# Mutating an antibody against a Streptococcus capsid protein

The target was a capsid protein from Streptococcus, possibly one domain of it: MDFLQRLKDSINQIPDLPFKMKVGYLDDSESLVVYTLPNSAVKREYYDGTKELTLNLEIAIKSQDGQMAEATLWSISSHLESLTELVSSDDSFTFEDIEVASRPFVNAVHERGWLVFLLNAKANITQFKKEKQK

The starting antibody Fv, numbered sequentially along each chain, was: VH: QVQLQQSGPELVRPGVSVKISCKGSGHDINAFYSHWVRQSHVKSLEWIGVILPRLDVANYNQRFKGKATMTVDKSSSTAYLELARLTSEDSAIYYCSRVYEDVNETKSYWGQGTTLTVSS VL: DIMLTQSPLSLPVSLGDQASISCRSSQGLLDRNGNTYLEWYLQKPGQSPKLLIYKVSNRASGVPDRFSGSGSGTDFILKISRVEAEDLGVYYCFQQQNFQLTFGGGTKLEIK

Computed backbone of the complex, before any changes:
Amino acid sequence: MDFLQRLKDSINQIPDLPFKMKVGYLDDSESLVVYTLPNSAVKREYYDGTKELTLNLEIAIKSQDGQMAEATLWSISSHLESLTELVSSDDSFTFEDIEVASRPFVNAVHERGWLVFLLNAKANITQFKKEKQK
Amino acid sequence: QVQLQQSGPELVRPGVSVKISCKGSGHDINAFYSHWVRQSHVKSLEWIGVILPRLDVANYNQRFKGKATMTVDKSSSTAYLELARLTSEDSAIYYCSRVYEDVNETKSYWGQGTTLTVSS
Amino acid sequence: DIMLTQSPLSLPVSLGDQASISCRSSQGLLDRNGNTYLEWYLQKPGQSPKLLIYKVSNRASGVPDRFSGSGSGTDFILKISRVEAEDLGVYYCFQQQNFQLTFGGGTKLEIK
């Protein structure tokens, strides 16, 4: 299911984004990433295997420039708040909505002036079984 | 059901190090912030630091840099606090706390506390 | 550092009374997005602290509706509309703004 890849591509269209978002985890240097948190939930499951999901998402930026990092997450938050459509490339999901935390959030320092800022989001989607042939 | 179980009380002499453990059950440690807090004889709670296991990052209260070292063993859901060069001022109850936070809610869970006594 | 000052230090009450506990911050607790990360904890005798209120006014799961939090900027209040015996203990405010996580000094709620 390609939801995270489509979300990443949507975010990477933001003008003046200082560097590209990746799906995955932080690197040893500057990085901007998105991933699901372990506690995502199935709201409903149908007999055909279709699932309504709530995905708990986290966006993390690692940088030595705290002001740029915060501004970047603010831009991403604003983008997500206005997001009305996200289209799967293989019909594996439909997008319902996404809620964001109202602030970019900082809680940890890696070492020697590296800062990590976090933004949490909750996406509601419908996931379909792999039977889109035809 | 989330539960946190800390290691037992410690009575040590000044100058040594101690390592306190906090084992979790009923949850995925990668979904949580892992905090350490101490409480001294004046009932003041002091924040020592936080570690975020899913990202391997930590933030320390400046007063505890060089004193405290936090680590996590994800496979056993166990957080550790190591305290170095102990003095009588380090005598306190040490708590672990794990915090879950998303867009809609915050949940906080605490261990039972570990009493550390550093003899003068 | 952001310092939190609680008052009163001790609050004697009769069961059924309303109680108010104050927490004042040395700096405003408003982030650039308009959020305030101010929490209240209760520590009952011989127990670990327990979260009561997060983000100023939101009750944690399982916390009775007789507990309410309010405030903004530098001044915050926890109210208990009708004190019960299980509410006795020490109350702490806590803030986590801008990498500066600190607790208040505590307020002991006790029977007259």

Every structure and binding outcome here was computed, not measured.

## 1. Heavy-chain V50->I + N59->D

We began in CDR-H2, where V50 had no steady contact and N59 grazed target N107, A108 and V109. The mutant ranked worse than the reference, our best design so far, which stayed in place. I50 brushed target V106 and D59 packed against N107 and A108, so the contacts left the decline unexplained.

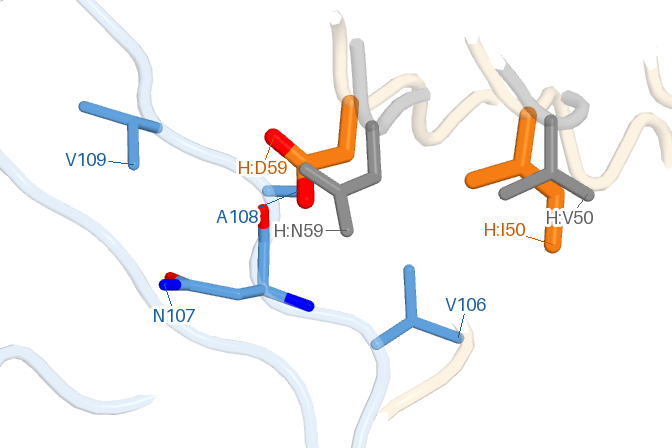
Heavy-chain V50->I + N59->D near target V106 to V109, with old side chains gray, new ones orange and target residues blue. In every panel, a dashed line is a polar contact in that particular model; only those that persist from model to model count as bonds in the text.

## 2. Heavy-chain D28->S + Y100->K

D28 in CDR-H1 rested against target P38, and Y100 in CDR-H3 against N39. Predicted binding was far weaker. The complex could not be placed reliably; perhaps a flexible, charged lysine replaced the aromatic ring poorly.

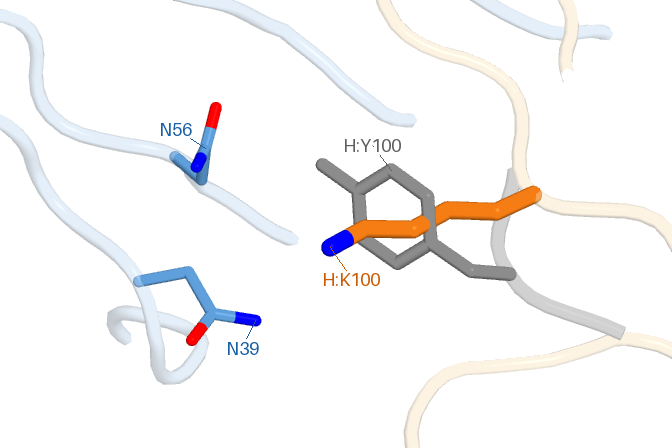
Heavy-chain Y100->K near target N39 and N56.

## 3. Heavy-chain D102->K + light-chain L101->G

D102 in CDR-H3 formed a salt bridge with target K122, while L101 in CDR-L3 had no stable contact. This pair came out far behind in the prediction. No dependable pose emerged, plausibly because lysine now faced lysine, although glycine could also have loosened CDR-L3.

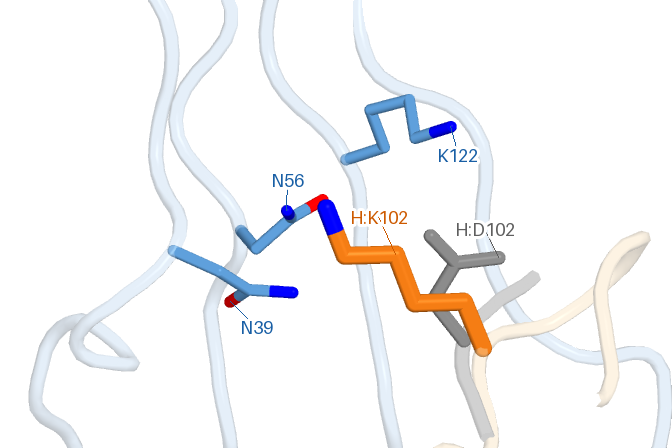
Heavy-chain D102->K overlaid on the reference pose, near target N39, N56 and K122.

## 4. Heavy-chain E101->A + light-chain D31->S

E101 in CDR-H3 skimmed target F105 and N120, and D31 in CDR-L1 made no lasting contact. The mutant was far inferior by the score. Its pose was uncertain, and such sparse original contacts offered little explanation.

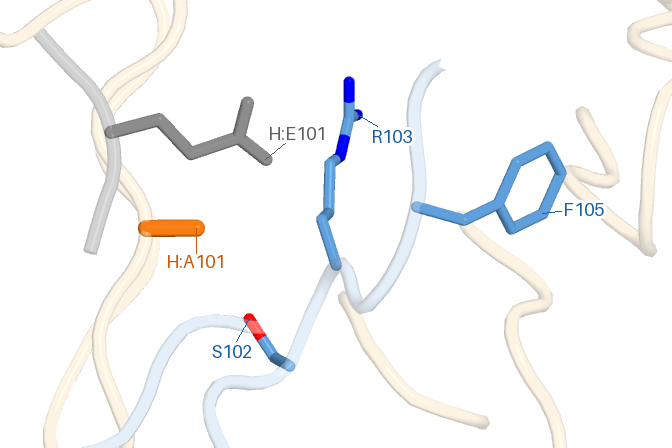
Heavy-chain E101->A near target S102, R103 and F105.

## 5. Heavy-chain Y33->L + light-chain D31->L

Y33 in CDR-H1 lay against target N107 and L118; D31 had no steady partner. The mutant ranked far worse, with no trustworthy pose. Light-chain D31 had now been replaced in both this mutant and the last, hinting that it supported its loop, though neither isolated it.

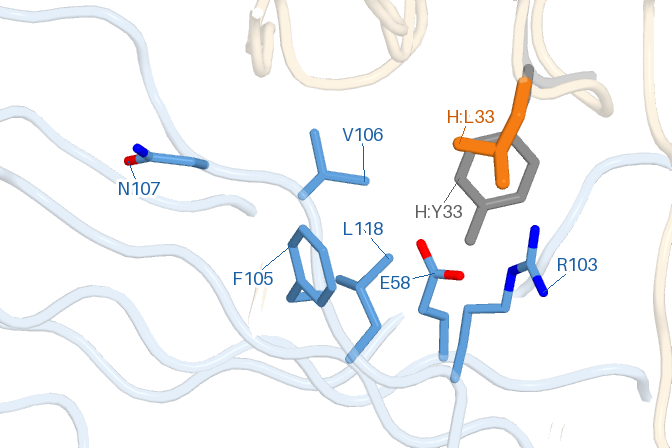
Heavy-chain Y33->L near target E58, R103, N107 and L118.

## 6. Heavy-chain L52->I + E101->Q + N104->D

L52 in CDR-H2 grazed target L118. In CDR-H3, E101 skimmed F105 and N120, and N104 hydrogen-bonded to K122. Predicted binding was stronger, and all three mutations entered the reference.

I52 still only brushed L118, but Q101 packed against and hydrogen-bonded to target R103. D104 formed a salt bridge with K122, despite the nearby acid E99. Those polar pairings probably helped, though we could not divide the credit.

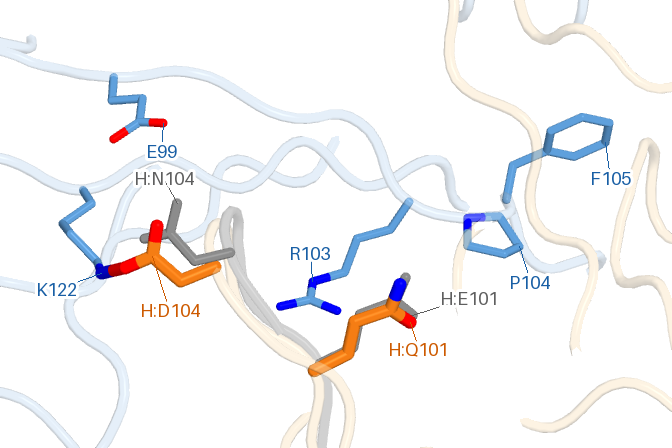
Heavy-chain E101->Q + N104->D near target E99, R103 and K122.

## 7. Heavy-chain Q101->D + light-chain N33->S

Q101 held target R103, while N33 in CDR-L1 packed against W74 and S102 and hydrogen-bonded to the latter. The mutant came out behind in the prediction. Yet D101 gained a salt bridge with R103, and S33 kept the W74 contact and the hydrogen bond, losing only packing on S102. The contacts gave no clear reason, and an added salt bridge guaranteed nothing.

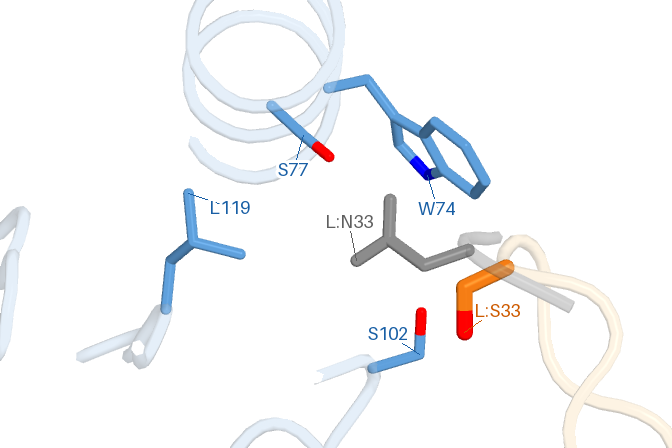
Light-chain N33->S near target W74 and S102.

## 8. Heavy-chain D56->N + light-chain N33->G

D56 in CDR-H2 just reached target H110, and N33 engaged W74 and S102. The ranking was essentially unchanged, so the reference stood. N56 had no steady contact and G33 merely grazed its partners, suggesting that the asparagine's hydrogen bond was dispensable.

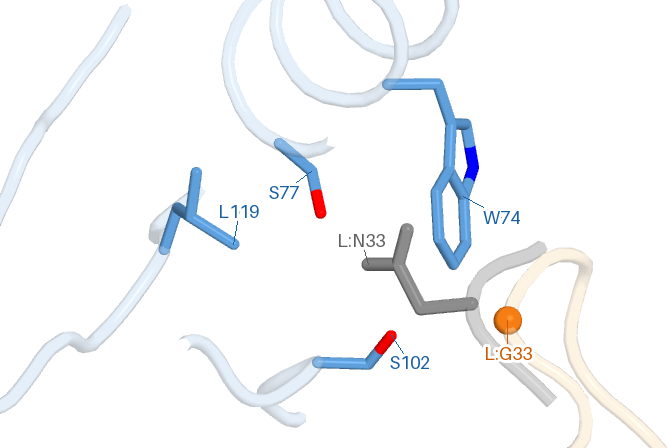
Light-chain N33->G near target W74 and S102.

## 9. Heavy-chain A31->S + R54->K

A31 in CDR-H1 sat against target P38. R54 in CDR-H2 packed against L37 and formed a salt bridge with E58. By the score, the mutant was inferior. S31 kept P38, but K54 moved to target Y25 and Y35, losing the bridge. Arginine's longer, broader side chain may have suited E58 better.

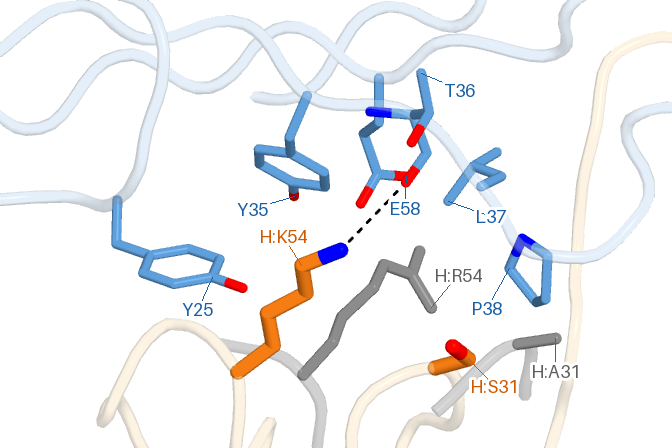
Heavy-chain A31->S + R54->K near target Y25, Y35, P38 and E58.

## 10. Heavy-chain A31->M + N59->M

A31 touched target P38, and N59 now packed against N107. Predicted binding fell far below the reference. M31 added target L37, M59 shifted to A108, and heavy-chain D28 lost P38. These modest shifts hardly explained the drop, though both mutants replacing N59 had declined.

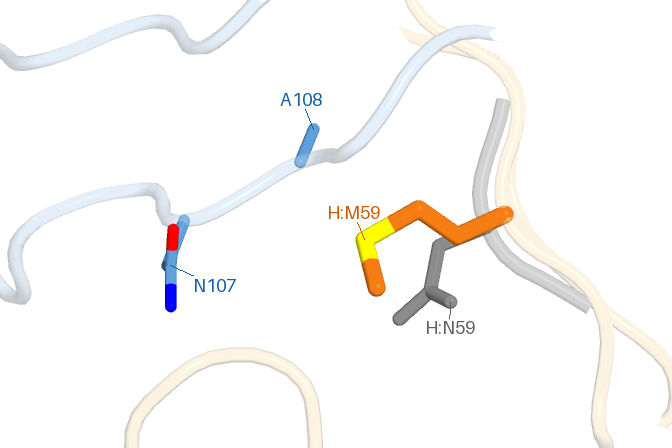
Heavy-chain N59->M near target N107 and A108, with the reference overlaid on the mutant's pose.

## 11. Heavy-chain Y33->R + D104->K + light-chain F99->Y

Y33 now only grazed target E58, R103, L118 and N120. D104 paired with K122, and F99 in CDR-L3 packed against F105, V106 and F117. This mutant ranked far worse.

R33 found no steady partner, K104 bridged to target E99 instead, and Y99 only brushed N107. Positive charges introduced near target R103 and K122 were a plausible cause.

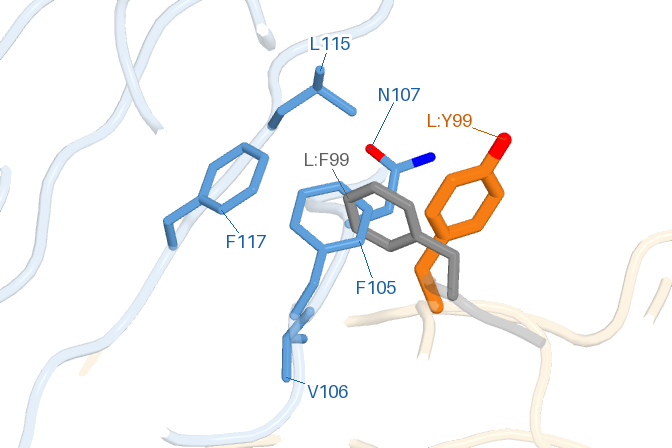
Light-chain F99->Y near target F105, V106, N107 and F117.

## 12. Heavy-chain R54->L + L55->F + light-chain N98->F

R54 engaged target L37 and E58, and its neighbour L55 lay against L26, Y35 and L118. N98 in CDR-L3 had no stable contact. The prediction put this mutant far behind, without a reliable pose. Leucine could not keep the E58 salt bridge, and either phenylalanine might have caused crowding.

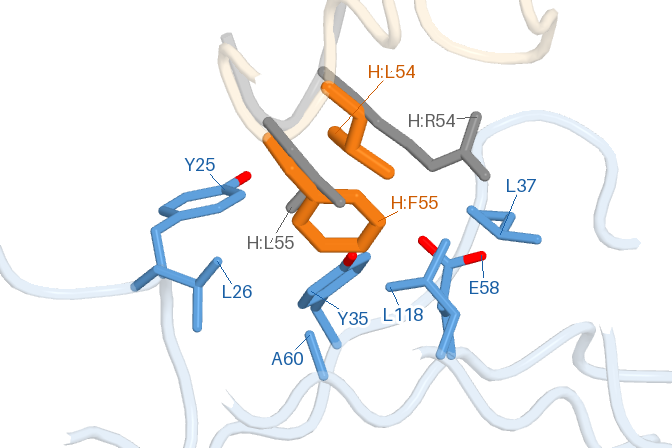
Heavy-chain R54->L + L55->F overlaid on the reference pose, near target L26, Y35, E58 and L118.

## 13. Heavy-chain Y33->D + V99->T

Y33 loosely touched target E58, R103, L118 and N120, while V99 in CDR-H3 made no steady contact. The mutant was superior by the score and became the reference.

D33 formed a salt bridge with target R103, while T99 gained no partner. Nearby, heavy-chain R54 shifted from L37 to Y35, and L55 from Y35 to V116. An acid probably complemented R103 as leucine and arginine could not, although T99 may have contributed indirectly.

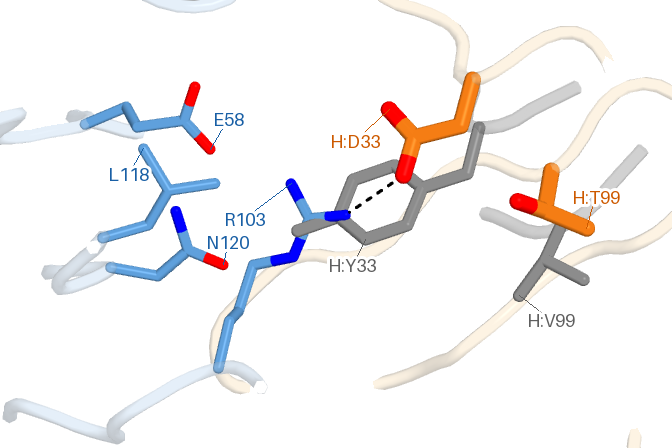
Heavy-chain Y33->D + V99->T near target E58, R103, L118 and N120.

## 14. Heavy-chain D28->A + light-chain F99->Y

D28 had by now lost its target contact, while F99 packed against target F105 and V106. Predicted binding was about the same, and we kept the reference. Neither new residue made steady contact. The phenylalanine's packing thus seemed expendable here, pointing suspicion in mutant 11 toward the heavy-chain mutations.

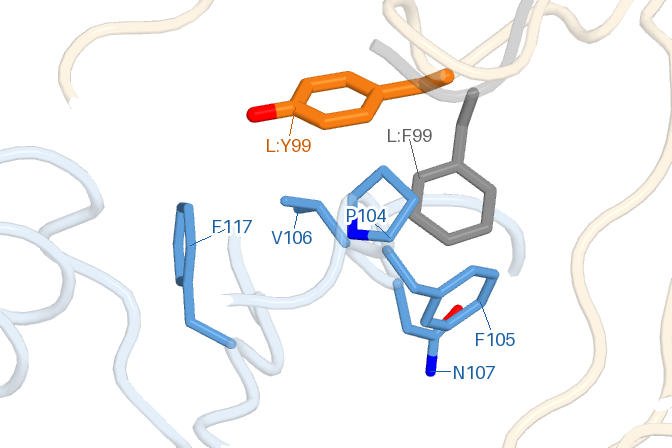
Light-chain F99->Y near target F105, V106 and N107.

## 15. Heavy-chain A31->W + A58->I

A31 touched only target P38, and A58 in CDR-H2 had no steady partner. The mutant came out ahead in the prediction, and both mutations were carried forward.

W31 spread across target Y25, Y35, L37 and P38, while I58 brushed N107 through H110. A broad, rigid ring probably covered this hydrophobic patch better than serine or flexible methionine had, though no mutant isolated it.

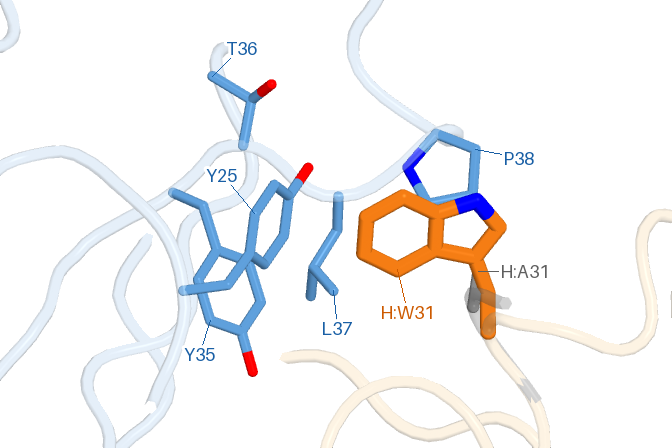
Heavy-chain A31->W near target Y25, Y35, L37 and P38.

## 16. Heavy-chain L55->E + light-chain N33->K + F99->I

L55 packed against target V116 and L118, N33 against W74, and F99 against F105 and N107. Predicted binding was far weaker. No convincing pose remained. Since the light-chain positions had tolerated other substitutions, placing glutamate against hydrophobic side chains was the likeliest cause.

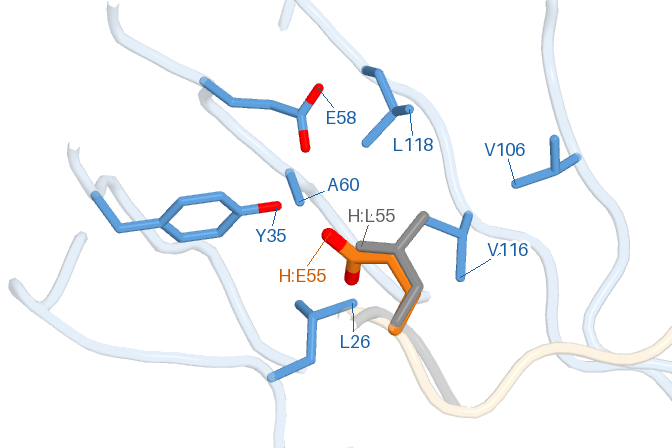
Heavy-chain L55->E overlaid on the reference pose, near target V116 and L118.

## What the predictions favored

Mutant 15 was the best overall, ranking far better than the start, with a confidently predicted interface: VH: QVQLQQSGPELVRPGVSVKISCKGSGHDINWFDSHWVRQSHVKSLEWIGVIIPRLDVINYNQRFKGKATMTVDKSSSTAYLELARLTSEDSAIYYCSRTYQDVDETKSYWGQGTTLTVSS VL: DIMLTQSPLSLPVSLGDQASISCRSSQGLLDRNGNTYLEWYLQKPGQSPKLLIYKVSNRASGVPDRFSGSGSGTDFILKISRVEAEDLGVYYCFQQQNFQLTFGGGTKLEIK

It carried heavy-chain A31->W + Y33->D + L52->I + A58->I + V99->T + E101->Q + N104->D, with the light chain unchanged.

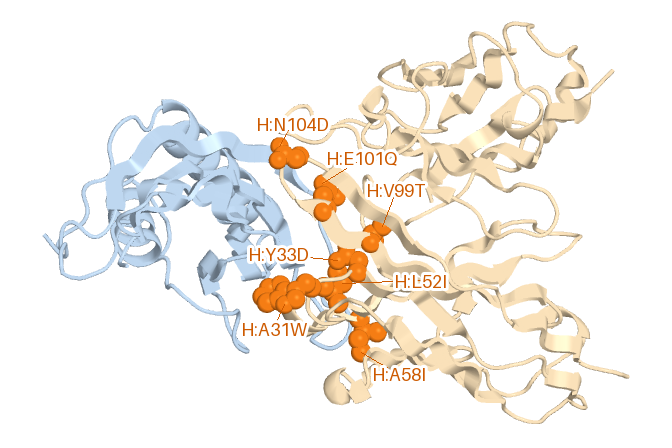
The final complex, with the target pale blue, the binder pale orange and side chains differing from the start as orange spheres.

The predictions favored matched polar partners on the heavy chain: aspartate 33 and glutamine 101 for target R103, aspartate 104 for K122, and arginine 54 for E58. Around these, they favored hydrophobic cover from heavy-chain W31 on the Y25, Y35, L37 and P38 patch, and L55 on V116 and L118. Heavy-chain V57, Y100 and V103 supplied further packing. Light-chain R32 paired with target E70 and Y37 held R103, while light-chain positions 33 and 99 tolerated some change.

Because mutations always came in groups, the warnings remained inferences. The predictions argued against positive charges at heavy-chain 33, 100, 102 and 104, against an acid at heavy-chain 55, and against replacing heavy-chain R54, heavy-chain N59 or light-chain D31.